# Shaping a nanobody against an archaeal translation initiation factor 6

The starting design was a nanobody of 126 residues that had no reliably defined position on its target, translation initiation factor 6 from a Thermoplasmata archaeon. The structures and binding outcomes described here all came from computational prediction and were not measured.

Target sequence: MPVGRALFGGSPYLGVHLRATDSAAILPPSTPAALQHEVERLLGVRAHRTTVCDSELVGPLLAMNSNGAVVGDTIDVVERAVLERIVPVVVIRARQNALGNNLLANDHGALAHPELSDVAIGKIAEALGVPVHRGTLGGLGTVGMAGLATNRGVVVHPKATEHEVAFAGEVLGVPVHRSTANFGVPVVGACAIANSRAFITGRPTTPVEISHLQEGLAIFD

Starting nanobody: EVQLVESGGGLVQPGGSLRLSCAASGRFFRALALAWFRQAPGQEREFVAGISTFPDTTLYADSVRGRFTNSRDNSKNTLYLQMNSLRAEDTAVYYCAAAYSVSPSSLLDEGDLKYWGQGTLVTVSS

Computed backbone of the complex, before any changes:
């Protein structure tokens, strides 16, 4: 079953603590060993332990795809070294420095917070190797939490407009569906991690929400 | 690192056609916005045509609109410029240029383009 439900130390917000791609998972050092094993088993990737910018909130602080990673300017040398074993790391200097909150990316494209500068957008596009376009989901600029993207599908905030859904699909190159997780939480990127093989969502996620996530992420038994 | 190499220049009579190619090296061609610039003898380098990333936007200088067609082939990492109805004033060295950019306006400004080819000469003469 390519679906998991979990807690991170009692928290149902897996996307706030963890980050995953088709090639790796990034977990904070305090991650329980059982959760690391579940992540590795379900997502079919090796997990790597580090803080990002001296924080265990890896999800909001790291944007990553198979080509590269982008982080804020308070990243330290040890943290950077862990990430560099996986992909090249680029440091972005921006007011909106929570780059995992502010980018929703896969290997086809990235959606970016509308307030990121043209200079930042160019650096992010070079780092991730994909086109980057500004947009919102459900009116939110924090697209990395308002959506959950893989190379097979994207799930977005339930209040995303038809224009937002269509644009996200164009940018990310995969079908887009709306859903909640964690019993009605609309910022699905905060609730779950996913790649092309599987997803892991917070324990309160209902069977109906799991069905919607499976459809939206194109993840079937 | 992106490297750009133009080809297809040459001598052509007025009213003739040429197709320029720009081959890009590197992994991330899809992420590049791409443009053609030209520089006639004694003139400043000027924008000719550009094509953005996704969603695609194609831009043309007024002097070439309707005569030149800009296109890209992401499977071959190549930018093309089909030049029809050529005139003597189209004589120039044509340059391919690129940047990782999402703004169409960045294509118009040579200062915003990071990567440049060596150029290919087009001569339109009777």

Residues are numbered sequentially along each chain, without an antibody numbering scheme. Each trial altered the best design so far, called the working design, and was judged against it.

## Side chains of CDR1, CDR2 and CDR3

The first trial made the change Phe54→Leu in the nanobody's CDR2. With the starting pose so uncertain, no partner could be assigned to the phenylalanine. Predicted affinity increased, and the variant became the working design. The nanobody now had a defined position, with Leu54 lying against the target's His133, on a strand, and Glu170, in a helix. Leucine is hydrophobic like phenylalanine but smaller and more flexible, so it probably fitted between these elements more easily than the rigid ring.

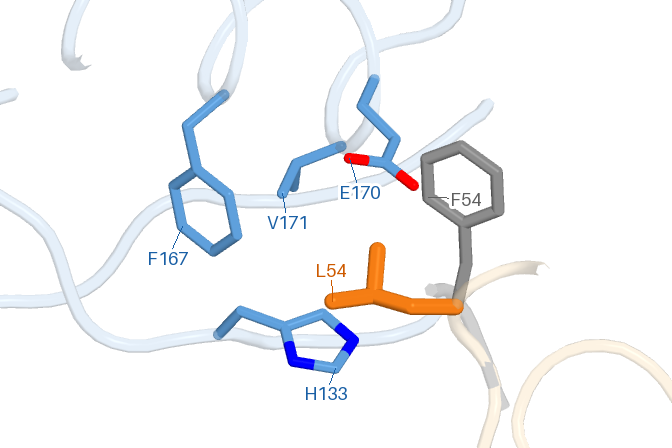
Phe54→Leu beside target His133, Phe167, Glu170 and Val171, with the old side chain in gray, the new one in orange and the target's residues in blue. Dashes in these pictures mark polar contacts in a single prediction; only those that persist from model to model count as bonds in the text.

The second trial applied the same substitution in CDR1, Phe28→Leu, where the ring rested on the target's loop residues Asn67 and Gly129. This was a far poorer predicted binder, and Phe28 stayed. The variant could no longer be placed with confidence. Glycine leaves the backbone exposed, and a flat ring may cover such a surface much better than a branched side chain.

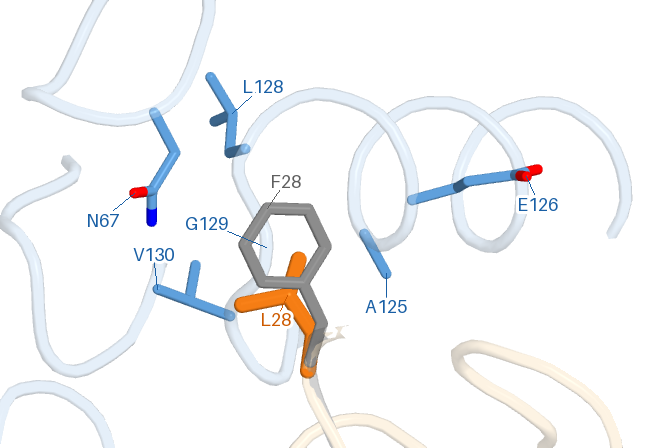
Phe28→Leu, laid onto the earlier design's pose, near target residues including Asn67 and Gly129.

In CDR3, the third trial introduced Tyr100→Arg. The tyrosine lay along a target helix, touching Gly122, Ala125 and Glu126. Predicted affinity fell sharply, and the change was discarded. No dependable pose remained. Although arginine might in principle have paired with Glu126, the small glycine and alanine side chains make a shallow patch that seems to suit a broad ring better than a flexible, charged chain.

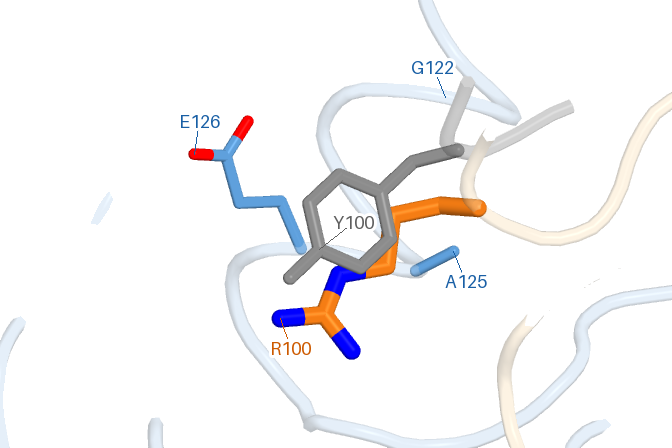
Tyr100→Arg beside target Gly122, Ala125 and Glu126.

The fourth trial returned to CDR2 with Leu54→Thr, replacing the side chain that met the target's His133 and Glu170. The result was a poorer predicted binder, so leucine was retained. The nanobody's placement became uncertain again. Threonine is shorter and carries a hydroxyl, and it probably offered too little nonpolar surface to bridge the strand and the helix.

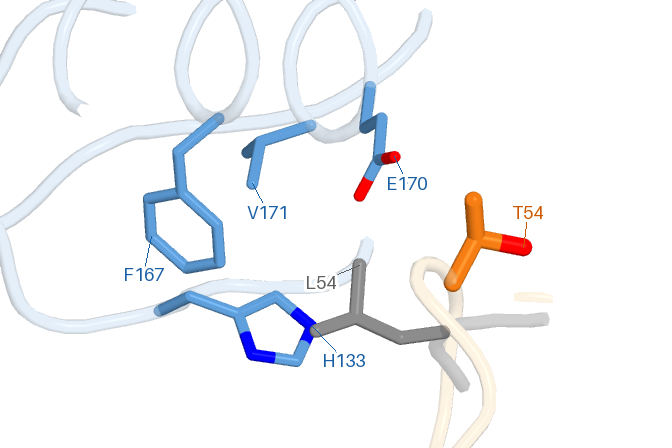
Leu54→Thr with target His133, Phe167, Glu170 and Val171.

Leu54→Asn, the fifth trial, put an amide in place of that same contact with His133 and Glu170. Predicted affinity decreased, leaving the working design as it was. This variant also lacked a settled pose. Asparagine is close to leucine in shape, which suggests that the site needed hydrophobic character as well as a suitable size.

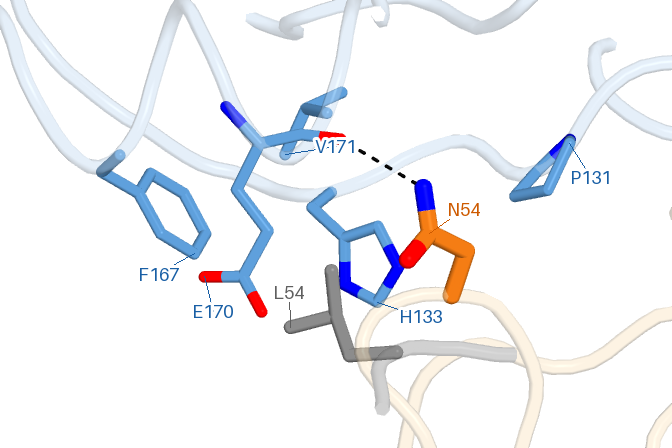
Leu54→Asn among target Pro131, His133, Phe167, Glu170 and Val171.

The sixth trial, Phe28→Glu, exchanged the CDR1 ring on the target's Asn67 and Gly129 for a carboxylate. A large drop in predicted affinity followed, and the phenylalanine was kept. The complex had no trustworthy arrangement. Glutamate lacks a flat aromatic face, and its charge may have been unwelcome near the target's Glu126. Since neutral leucine had also fared badly, loss of the ring was the simpler explanation.

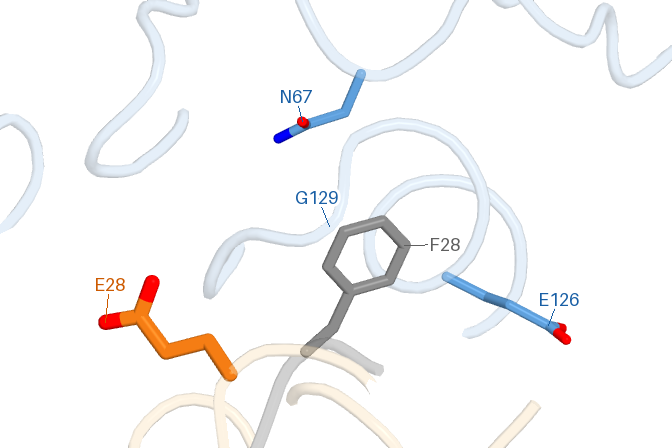
Phe28→Glu near target Asn67, Glu126 and Gly129.

The seventh trial combined Phe28→Asn/Ala31→Met/Ser103→Asp. In CDR1, Phe28 covered the target's Asn67 and Gly129 while Ala31 sat against Val130; in CDR3, Ser103 only grazed Asp118. The combination was a much poorer predicted binder, and none of it was carried forward. With the pose undefined, no new contacts could be read. Removing the ring was a plausible cause, given the earlier results, but methionine could also have crowded Val130, and aspartate could have been repelled by Asp118. The trial did not separate these effects.

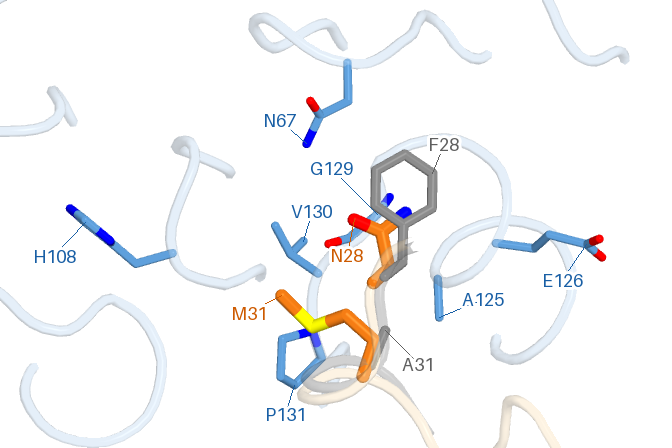
Phe28→Asn/Ala31→Met, laid onto the earlier design's pose, with target residues including Asn67, Gly129, Val130 and Pro131.

## Around the target's Asp118, Arg134 and Glu170

The eighth trial made a single change in CDR3, Ser103→Glu, at the serine that brushed the target's Asp118. Predicted affinity rose, and Glu103 joined the working design. The glutamate formed a salt bridge with Arg134 on the target's strand. Its length probably let it reach a positive partner that serine could not, gaining enough to outweigh having the negative Asp118 nearby.

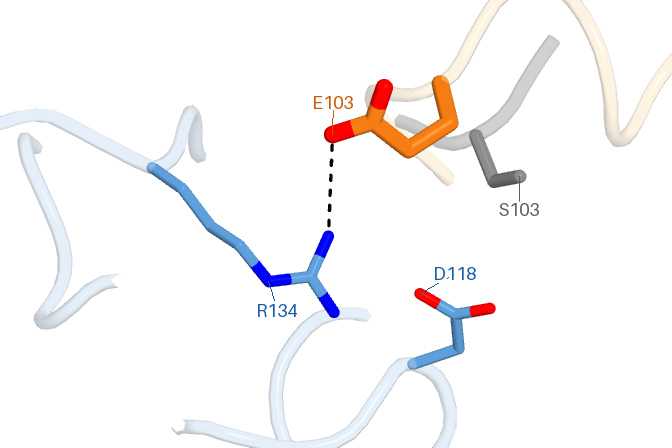
Ser103→Glu with target Asp118 and Arg134.

Leu32→Met/Pro55→Arg/Leu108→Pro made up the ninth trial, with a change in each CDR. The nanobody's Leu32 and Leu108 had no persistent contact with the target, and Pro55 made only glancing contact with Glu170. Predicted affinity decreased greatly, and the set was dropped. The variant could not be positioned reliably, so contacts offered no explanation. Exchanging leucines or moving prolines can alter how loops fold, but no one change could be blamed from this trial.

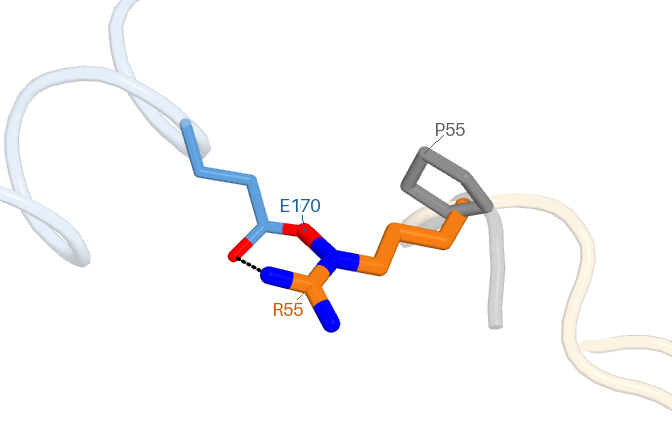
Pro55→Arg, one of this trial's changes, beside target Glu170.

The tenth trial was Ser52→Gly, at a CDR2 residue that did not consistently touch the target. This gave a better predicted binder and was carried forward. Gly52 made no steady contact either, so the contacts did not account for the gain. Glycine permits backbone angles that other residues disfavor, and it may have helped the loop bearing Leu54 to settle.

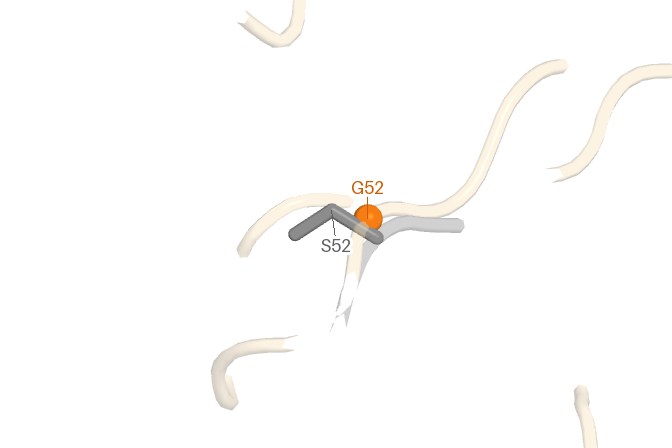
Ser52→Gly, with no target residue close enough to be drawn.

The eleventh trial brought together Arg30→Lys/Leu54→Lys/Pro55→Phe. Arg30 in CDR1 was hydrogen-bonded to the backbone of the target's His108. Leu54 by now nestled among His133, Phe167, Glu170 and Val171, while Pro55 remained at the fringe of Glu170. The variant was a far poorer predicted binder and was set aside. It had no convincing pose. A charged lysine against Phe167 and Val171 was a likely liability, consistent with the earlier polar replacements of Leu54. Losing the arginine's hydrogen-bonding geometry or adding a bulky ring at position 55 could also have contributed.

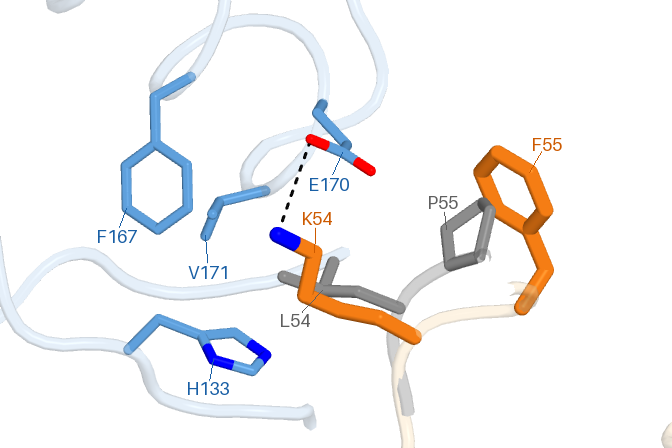
Leu54→Lys/Pro55→Phe beside target His133, Phe167, Glu170 and Val171.

In the twelfth trial the changes were Pro55→Arg/Ser106→Arg/Asp112→Ser. Pro55 lightly touched the target's Glu170, Ser106 in CDR3 lightly touched Asp118, and Asp112, also in CDR3, had no lasting partner on the target. Predicted affinity increased, and all three entered the working design. Arg55 lay against Glu170 and formed a salt bridge with it, Arg106 formed one with Asp118, and Ser112 made no steady contact. Long, positive side chains seemed well suited to acidic residues that the short ones had scarcely reached, although the gain belonged to the set as a whole. Pro55→Arg had also been part of the ninth trial, a reminder that a poor combination can contain a workable change.

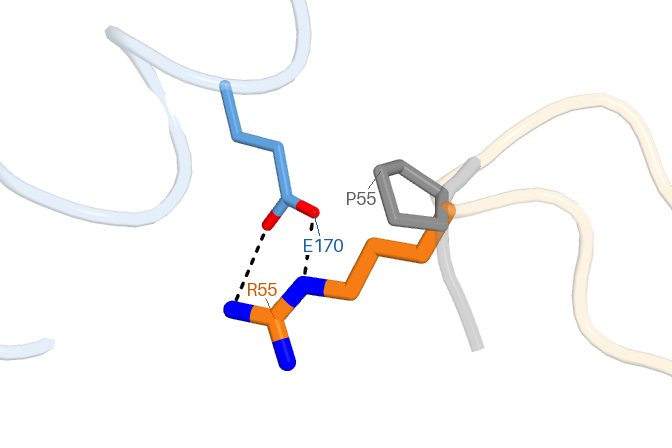
Pro55→Arg, part of this combination, next to target Glu170.

## Within the CDR3 loop

The thirteenth trial, Val102→Ala, shortened a nanobody side chain with no regular contact to the target. Predicted affinity was essentially unchanged, and the working design kept its valine. Alanine likewise found no partner, suggesting that valine's extra bulk mattered little here.

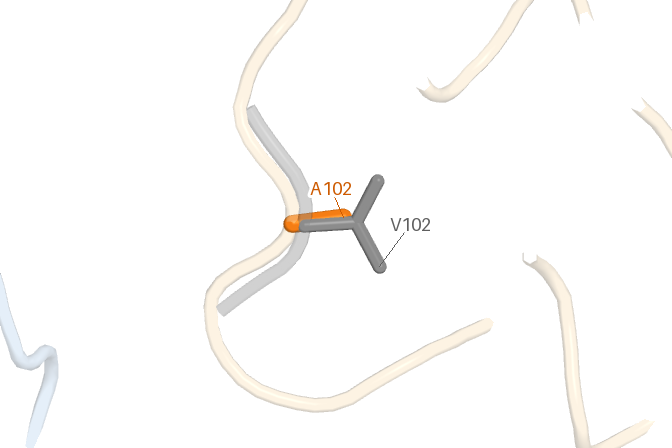
Val102→Ala, with no target residue near enough to be shown.

The fourteenth trial tested Leu108→Pro alone, at another nanobody residue without a stable target contact. It was a poorer predicted binder, and leucine stayed. The proline made no steady contact itself, but the Glu103 salt bridge to the target's Arg134 and the Arg106 salt bridge to Asp118 both disappeared, as did the contact between Ala31 and the target's Pro131. Proline restricts the backbone and lacks an amide hydrogen, so it probably reshaped CDR3 and displaced the residues that did meet the target. It may have contributed to the ninth trial's larger loss too.

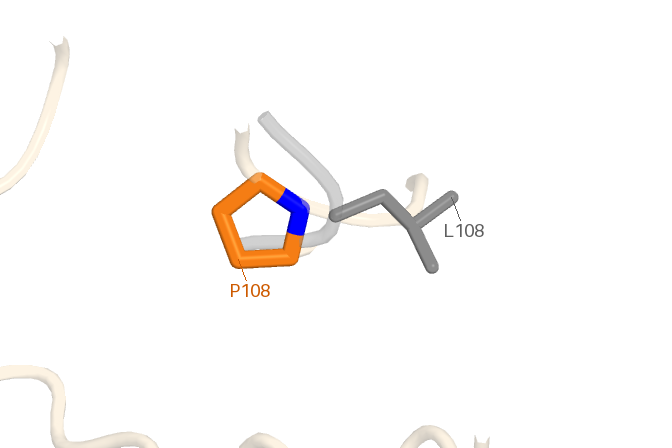
Leu108→Pro in the nanobody, with no target residue within drawing range.

## What the target wants from a binder

The best design came from the twelfth trial and carried Ser52→Gly/Phe54→Leu/Pro55→Arg/Ser103→Glu/Ser106→Arg/Asp112→Ser. It was a far better predicted binder than the start, although its interface was modelled with only moderate confidence.

Final nanobody: EVQLVESGGGLVQPGGSLRLSCAASGRFFRALALAWFRQAPGQEREFVAGIGTLRDTTLYADSVRGRFTNSRDNSKNTLYLQMNSLRAEDTAVYYCAAAYSVEPSRLLDEGSLKYWGQGTLVTVSS

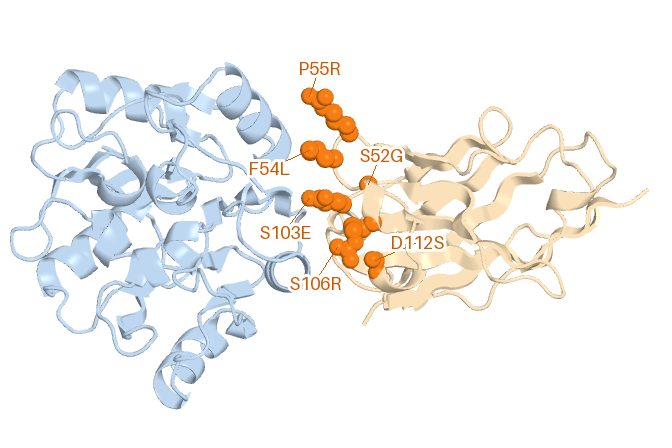
The whole final complex, with the target in pale blue, the nanobody in pale orange and the side chains that differ from the start as orange spheres.

The predictions favored aromatic rings at nanobody positions 28 and 100, with phenylalanine over the target's Asn67 and Gly129 and tyrosine along Gly122, Ala125 and Glu126. At position 54 they favored a medium-sized aliphatic side chain, leucine, among the target's His133, Phe167, Glu170 and Val171.

Around these anchors, they favored long side chains of complementary charge. Glu103 paired with the target's Arg134 despite lying close to Asp118, while Arg55 and Arg106, gained together, paired with Glu170 and Asp118. Further support came from hydrogen bonds linking the nanobody's Arg30 to the target's His108 backbone, Thr53 to His133, and Ser101 to the Val132 backbone. Ala31 rested on the target's Val130 and Pro131, and Thr53 also touched Pro131. None of these supporting residues was tested on its own.

Away from direct contact, the predictions preferred glycine at nanobody position 52 and accepted either valine or alanine at 102. They argued against removing either aromatic ring, putting phenylalanine or a polar side chain at 54, or placing proline at 108, where it appeared to disturb the loop that presents Glu103 and Arg106 to the target.